# Side-chain replacements in a minibinder against a bacterial cupin

The target is a bacterial cupin type-2 domain-containing protein, possibly just one domain of it.

Target sequence: MSHFPRLLRNLPAFEGSFEAFKLEAKDWDVLFASYPRGAEISPHNHDTENVGVITRGELILSLDGKESRYRVGEWFHIPAKAVHTARFEVDTSAIELWFHAPAVQGCGCRLPGRELD

Starting binder: NPDELTKEERKAHKKELRKKLKKLKKKADAIDDPEDEDLKYLKLLFQAYDVFLDKMDSFDKSAVKGAKKLMKEMEKMLAEIKAKQ

This is the structural model for those sequences.
Amino acid sequence: MSHFPRLLRNLPAFEGSFEAFKLEAKDWDVLFASYPRGAEISPHNHDTENVGVITRGELILSLDGKESRYRVGEWFHIPAKAVHTARFEVDTSAIELWFHAPAVQGCGCRLPGRELD
Amino acid sequence: NPDELTKEERKAHKKELRKKLKKLKKKADAIDDPEDEDLKYLKLLFQAYDVFLDKMDSFDKSAVKGAKKLMKEMEKMLAEIKAKQ
Repeated sequence: MSHFPRLLRNLPAFEGSFEAFKLEAKDWDVLFASYPRGAEISPHNHDTENVGVITRGELILSLDGKESRYRVGEWFHIPAKAVHTARFEVDTSAIELWFHAPAVQGCGCRLPGRELD
Repeated sequence: NPDELTKEERKAHKKELRKKLKKLKKKADAIDDPEDEDLKYLKLLFQAYDVFLDKMDSFDKSAVKGAKKLMKEMEKMLAEIKAKQ
């Protein structure tokens, strides 16, 4: 069974440490990402503010010394420059929004099912 | 900045796209196949699109073009789901 709807595979592929398809714009990207079981992303930070929703599996996110689990339909938020790690105990997919503009710290929008900090 | 939009232009694009999204949500909700994986994915993509539209006030013509492209992809996904019903 495919991890992505067939039409999304026509988007430009993202080259990186995980499989994704990417829709780019000037100040933001939408990624349709897949992470294999056992994947771990080492502690790091980045200038983007990232929000996402789990479409399959489960994300284990460590952020600011706190570990949280995100399951299908649950939203996560990684503030710009926040040090974090991620790991995946099962095959996991997510829709991710990456915002490059510094003026959008803490995302001014309401996320379904989880409040932002 | 040639790509910049006025506040009024951003509001108009946002209104148009929210209207299209509401129509898509209605069509998706009419499909009685709650275990279809493509349909479940599309409904989560609708949520991501709503989050993206909340950011519309901070972006330009390029962002609007990307938003319209993603809307077209969602329309194609719905058509494919309906075709297999």

All structures and outcomes here are computed predictions, not measurements, and real binding may differ.

## Valine 51 to methionine, leucine 70 to valine, lysine 76 to valine

In the starting binder, Val51 rests against target Trp75, Leu97, Cys109 and Leu111, while Leu70 and Lys76 meet target Leu23 and Leu7, respectively. The predicted binding outcome of replacing all three is a loss, so the start remains the running best.

Met51 trades target Cys109 and Leu111 for the target's own Val51, and Val76 still touches target Leu7. The shorter Val70 has no steady partner. Lost packing may be responsible, but no single replacement can be blamed.

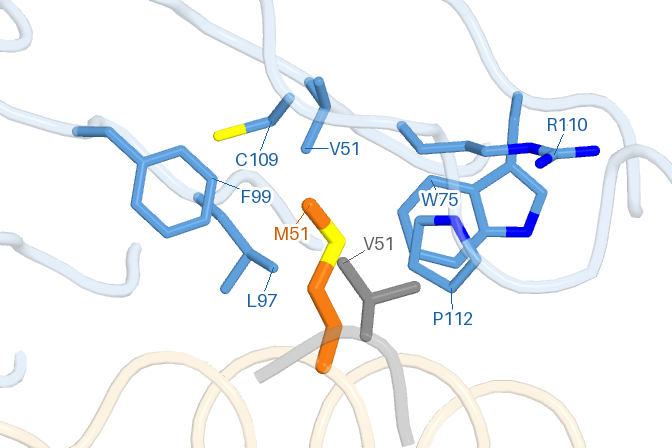
Valine 51 to methionine, with the old side chain gray, the new one orange, and target residues including Trp75 and Leu97 blue. Only one of the repeated predictions is pictured each time, with dashes for its possible hydrogen bonds; the text counts only contacts that most of the models share.

## Lysine 55 to phenylalanine

Binder Lys55, on helix 2, forms a salt bridge with target Glu49 and touches target Phe99 and Cys107. The variant is modelled as a severely compromised binder and is dropped.

It cannot be placed reliably on the target, so its contacts are unknown. A bulky nonpolar ring plausibly makes a poor neighbour for the target's charged Glu49.

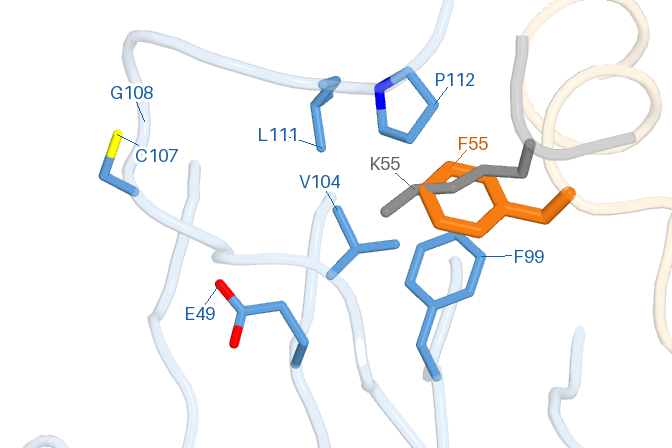
Lysine 55 to phenylalanine, with target Glu49, Phe99 and Cys107.

## Leucine 45 to phenylalanine, alanine 67 to arginine, leucine 70 to phenylalanine

Binder Leu45 lies against target Phe32 and Ile95, Ala67 grazes target Trp28, and Leu70 meets target Leu23. Following these replacements, predicted binding is greatly impaired, and none is kept.

The new side chains have the same partners, but the binder shifts, losing contacts including Gln47's hydrogen bond to target Trp75. Their combined bulk may push it out of position.

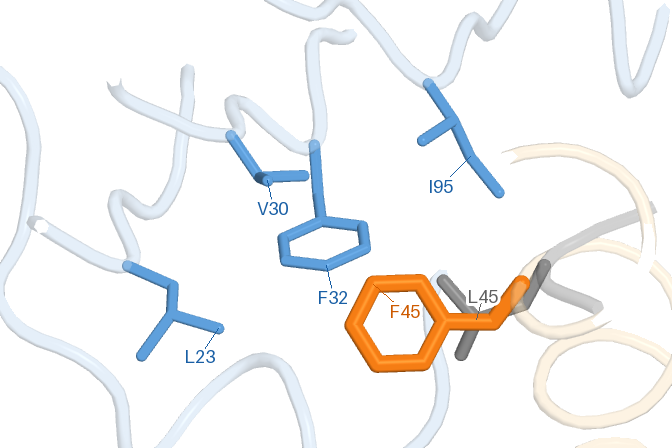
Leucine 45 to phenylalanine, with target Phe32 and Ile95.

## Lysine 55 to valine

This replacement again removes the binder lysine that pairs with target Glu49. The model expects binding to fall, so lysine stays.

Val55 touches target Phe99 but cannot form the salt bridge, and another, between binder Glu80 and target Arg6, also disappears. Position 55 seems to prefer a longer, polar side chain.

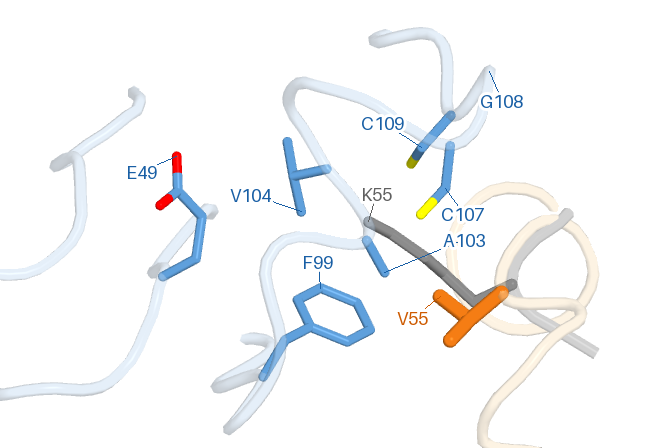
Lysine 55 to valine, with target Glu49 and Phe99.

## Tyrosine 41 to leucine

Binder Tyr41, on helix 2, sits against target Pro5, Leu8, Thr55 and Ile95. Against the running best, the predicted outcome is a gain, and leucine is carried forward.

Leu41 contacts target Phe4, Pro5 and Thr55, while binder Met77 now reaches target Leu8. A smaller side chain without a hydroxyl probably fits this largely nonpolar patch better.

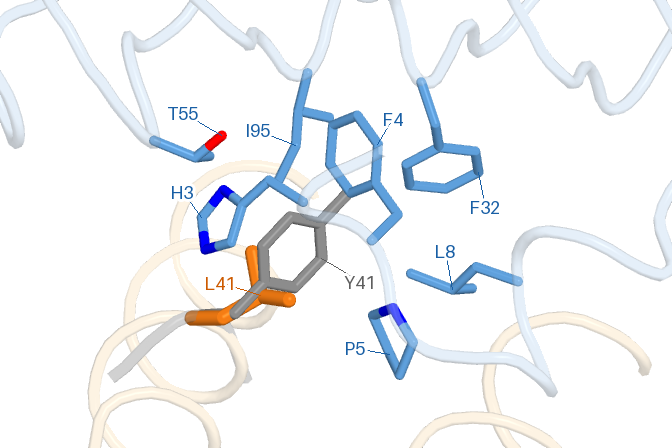
Tyrosine 41 to leucine, with target Phe4, Pro5 and Thr55.

## Phenylalanine 52 to tyrosine

Binder Phe52, on helix 2, leans on target Trp28. The variant behaves as a weaker binder in the prediction and is set aside.

Tyr52 adds a contact with target Val30, but binder Ala48 and Val51 lose target Trp75 and Leu111, respectively. The added hydroxyl may be awkward to accommodate among hydrophobic neighbours.

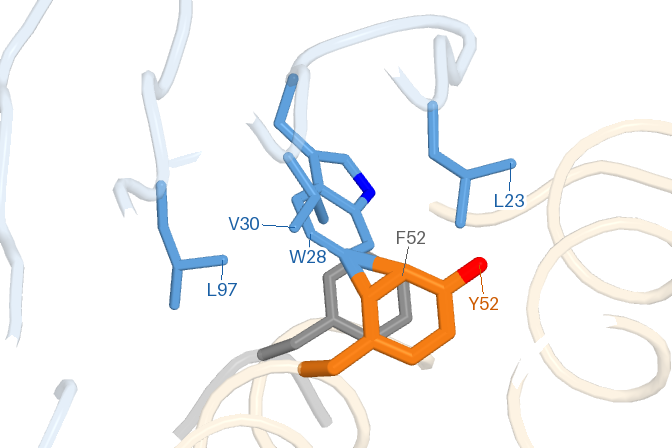
Phenylalanine 52 to tyrosine, with target Trp28 and Val30.

## Alanine 63 to aspartate

Binder Ala63, early in helix 3, touches target Trp28. After the replacement, the modelled complex shows improved binding, and Asp63 joins the running best.

Aspartate hydrogen-bonds to target Trp28 and to the backbone of target Lys26 and Asp27. These bonds, impossible for alanine's methyl group, apparently outweigh repulsion from the like charge of target Asp27.

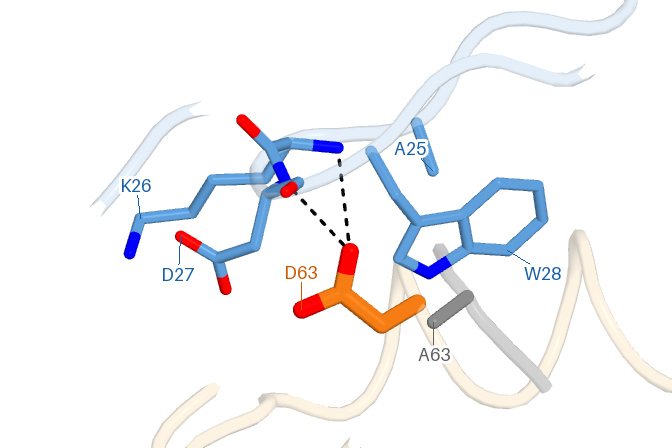
Alanine 63 to aspartate, with target Lys26, Asp27 and Trp28.

## Alanine 48 to glutamate, lysine 55 to alanine, leucine 70 to lysine

Binder Ala48 nestles against target Trp75 and Leu97, Lys55 pairs with target Glu49, and Leu70 now only brushes target Leu23, Val30 and Phe32. The model expects binding to fall sharply, and the variant is discarded.

No dependable binding arrangement emerges. Placing two charges by hydrophobic surfaces while removing a salt bridge could explain this, though the effects cannot be separated.

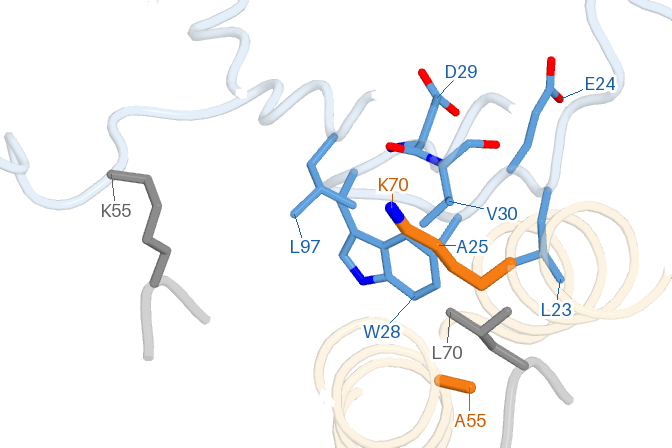
Lysine 55 to alanine and leucine 70 to lysine, laid onto the earlier design's pose, with target Leu23, Trp28 and Val30.

## Glutamate 73 to aspartate

Binder Glu73, on helix 3, just reaches target Leu7. The predicted outcome is a wash, so glutamate stays.

Asp73 skims target Leu7 and Leu11, suggesting a peripheral position. Binder Glu80 loses its salt bridge to target Arg6 at no evident cost.

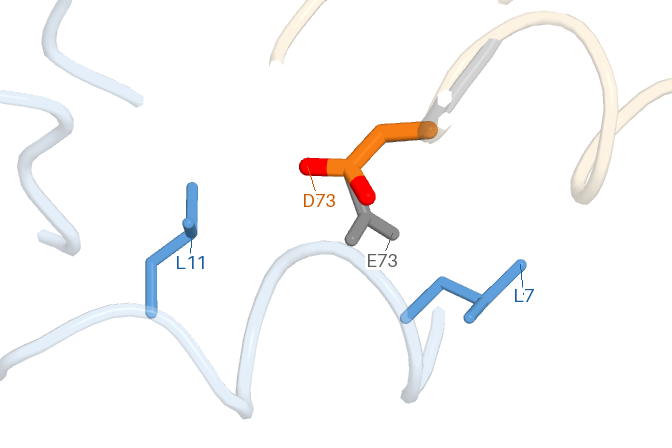
Glutamate 73 to aspartate, with target Leu7 and Leu11.

## Phenylalanine 52 to isoleucine, lysine 55 to arginine, aspartate 60 to serine

Binder Phe52 touches target Trp28, Lys55 engages target Glu49, Phe99 and the Val104 backbone, and the binder's loop residue Asp60 lies near like-charged target Asp27. The variant is modelled as an improved binder and becomes the running best.

Ile52 reaches both Trp28 and Leu97 on the target, Arg55 keeps the salt bridge, and Ser60 removes a likely repulsion. Target Lys26 gains a salt bridge with binder Asp3 and a contact with binder Ser62. Any of the three replacements could contribute.

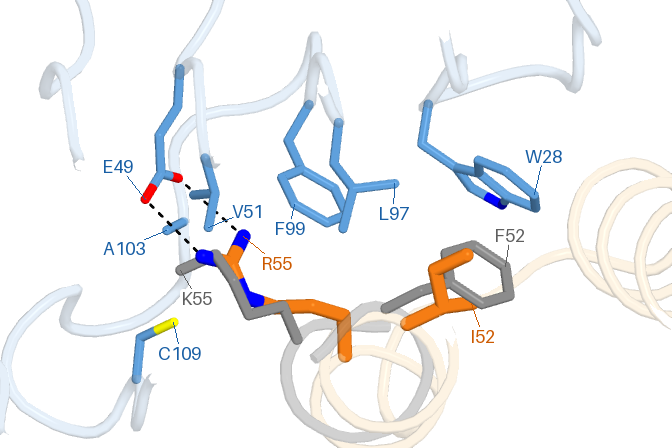
Lysine 55 to arginine and phenylalanine 52 to isoleucine, with target Trp28, Glu49 and Leu97.

## Arginine 55 to histidine, serine 60 to glutamate, glutamate 80 to aspartate

Binder Arg55 and Glu80 form salt bridges with target Glu49 and Arg6, respectively, while Ser60 grazes target Lys26. Following the replacements, predicted binding is essentially unchanged, and the running best stands.

Both bridges vanish, but His55 lies against target Phe99, Cys107 and Cys109, and Glu60 against target Lys26. The new packing may compensate, so neither bridge appears indispensable.

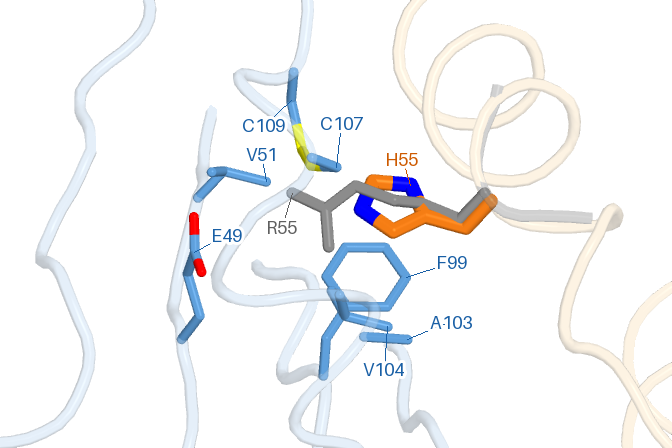
Arginine 55 to histidine, with target Glu49, Phe99 and Cys109.

## Isoleucine 52 to valine

Binder Ile52 spans target Trp28 and Leu97. The model expects binding to hold, and isoleucine is retained.

Valine keeps both contacts with one carbon fewer, so a compact branched side chain seems sufficient.

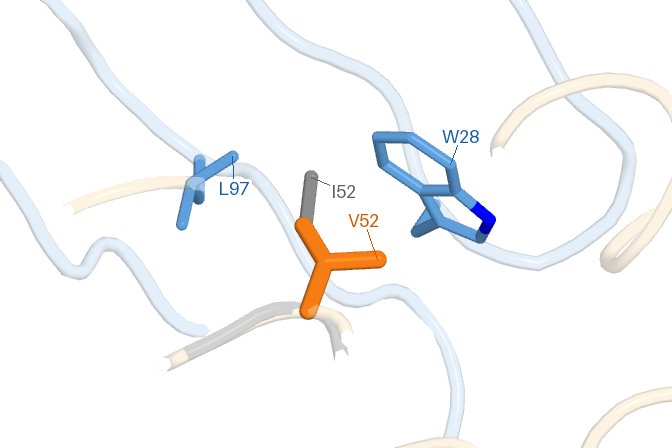
Isoleucine 52 to valine, with target Trp28 and Leu97.

## Lysine 76 to tryptophan

Binder Lys76, on helix 3, rests on target Leu7. The computed outcome is neither gain nor loss, so lysine remains.

Trp76 meets the same leucine, and binder Leu44 picks up target Gly73. The large ring finds no additional partner, which may be why it adds nothing.

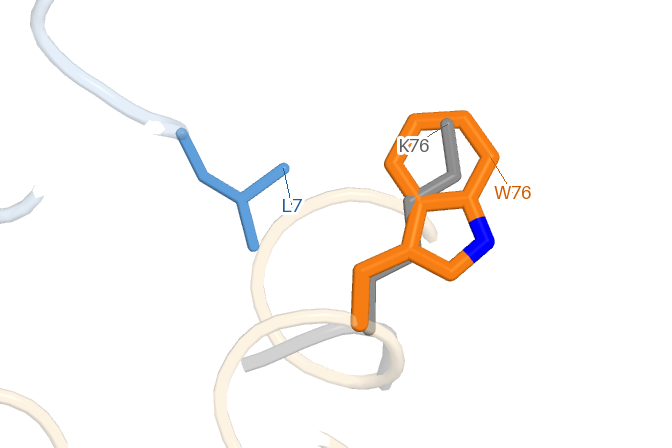
Lysine 76 to tryptophan, with target Leu7.

## Phenylalanine 59 to tyrosine

Binder Phe59, in the loop before helix 3, contacts target Trp28. The variant is predicted to bind about as well as the running best and is not adopted.

Tyr59 preserves that contact, although binder Ser62 parts from target Lys26. The shared aromatic ring probably does the same job in both.

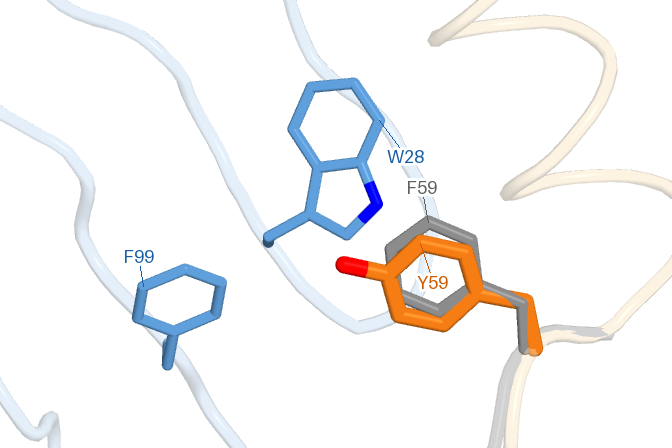
Phenylalanine 59 to tyrosine, with target Trp28 and Phe99.

## Aspartate 63 to asparagine

Binder Asp63 hydrogen-bonds to the backbone of target Lys26 and Asp27. With asparagine, the modelled complex shows similar binding, so aspartate stays.

Asn63 keeps those bonds and adds another to target Asp27, without the repulsion. Hydrogen bonding, more than charge, appears to matter here.

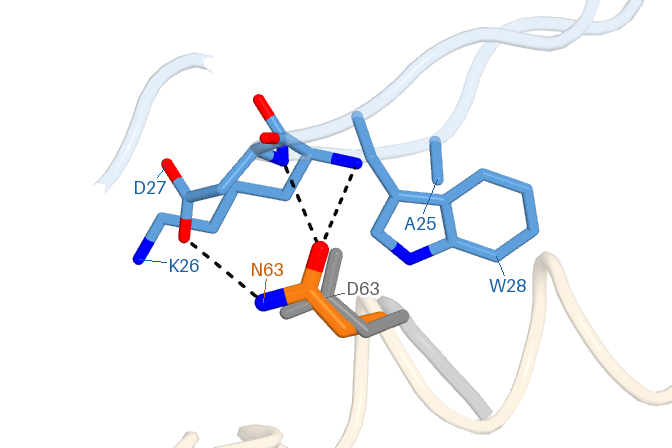
Aspartate 63 to asparagine, with target Lys26, Asp27 and Trp28.

## Aspartate 54 to tyrosine, phenylalanine 59 to tyrosine, alanine 67 to lysine

Binder Asp54 skims target Arg110, while Phe59 leans on target Trp28 and Ala67 brushes it. The model expects binding to fall, and the replacements are dropped.

Tyr54 settles against target Arg110, Lys67 remains marginal, and Tyr59 moves to target Ala101, Pro102 and Ala103. Binder Asp63 loses its bond to the target's Asp27 backbone, although other hydrogen bonds form nearby. These mixed changes do not clearly explain the loss.

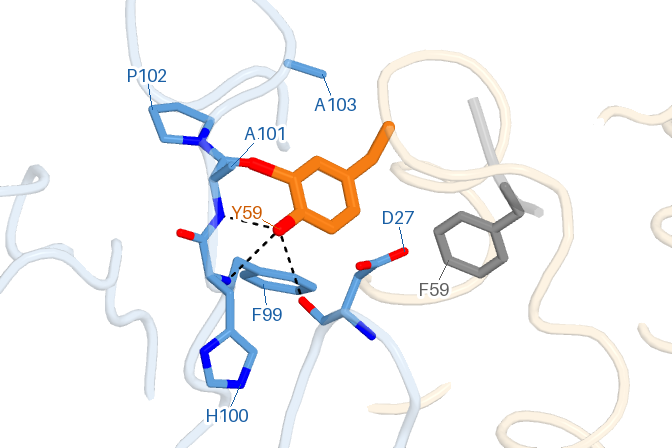
Phenylalanine 59 to tyrosine, with the old binder laid onto the new pose beside target Ala101, Pro102 and Ala103.

## Aspartate 63 to serine

Binder Asp63 holds target Lys26, Asp27 and Trp28 through packing and hydrogen bonds. The predicted outcome is a draw, leaving aspartate in place.

Ser63 maintains the backbone bonds, and both it and binder Ser60 form new ones with target Asp27. Even a small polar side chain seems adequate.

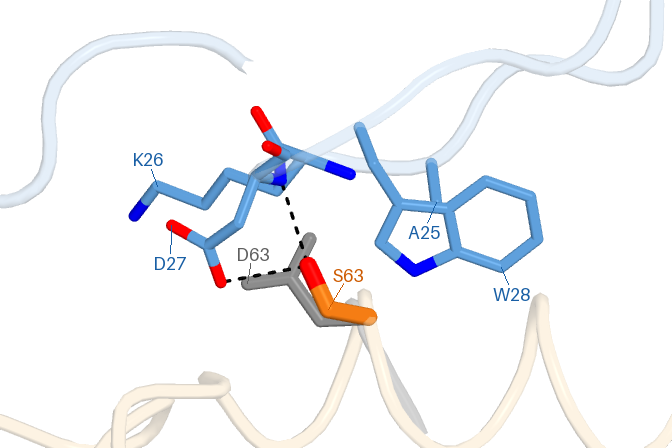
Aspartate 63 to serine, with target Lys26, Asp27 and Trp28.

## Glutamine 47 to phenylalanine

Binder Gln47, on helix 2, hydrogen-bonds to target Trp75 and touches target Pro112. The variant is modelled as equivalent to the running best, so glutamine is kept.

Phe47 contacts both residues without the hydrogen bond, while binder Ala48 loses target Trp75. Aromatic packing may offset these losses.

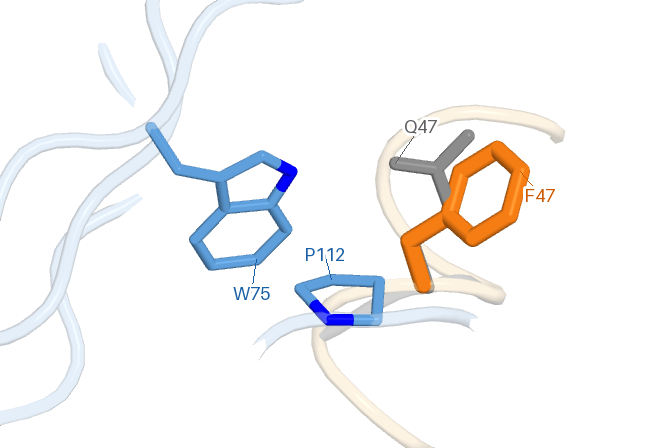
Glutamine 47 to phenylalanine, with target Trp75 and Pro112.

## The overall best design

The best design combines tyrosine 41 to leucine, phenylalanine 52 to isoleucine, lysine 55 to arginine, aspartate 60 to serine and alanine 63 to aspartate. It is predicted to bind far better than the start, with a confidently modelled interface.

Final sequence: NPDELTKEERKAHKKELRKKLKKLKKKADAIDDPEDEDLKLLKLLFQAYDVILDRMDSFSKSDVKGAKKLMKEMEKMLAEIKAKQ

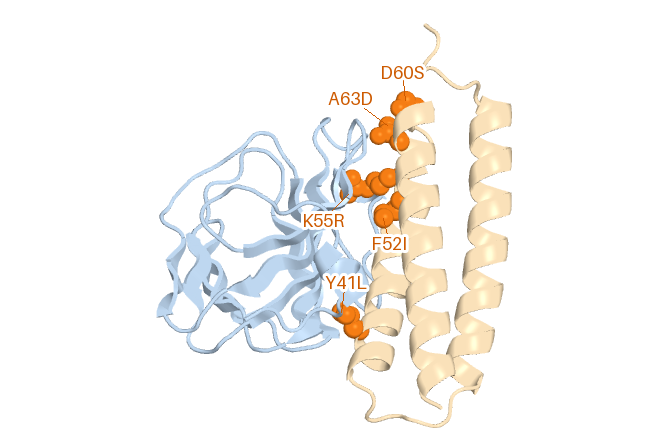
The whole final complex, with the target pale blue, the binder pale orange and side chains that differ from the start as orange spheres.

## What this target wants from a binder

The predictions favor a hydrophobic face on binder helix 2, formed by Leu41, Leu44, Leu45, Ala48, Val51 and Ile52, against the target strands bearing Trp28, Phe32, Trp75, Ile95 and Leu97. Leucine is preferred to tyrosine at binder position 41, and isoleucine or valine suits 52.

Beside this face, they favor polar binder residues: arginine or lysine at 55, opposite target Glu49, with histidine tolerated in one combination, and aspartate, asparagine or serine at 63 to bond with the target's Lys26–Asp27 backbone. The single replacements at binder positions 47, 59, 73 and 76 make little predicted difference.

The predictions disfavor phenylalanine or valine at binder position 55 and tyrosine at 52. Less certainly, because the evidence comes from combined replacements, they argue against adding bulk or charge where the binder meets the target's hydrophobic surface.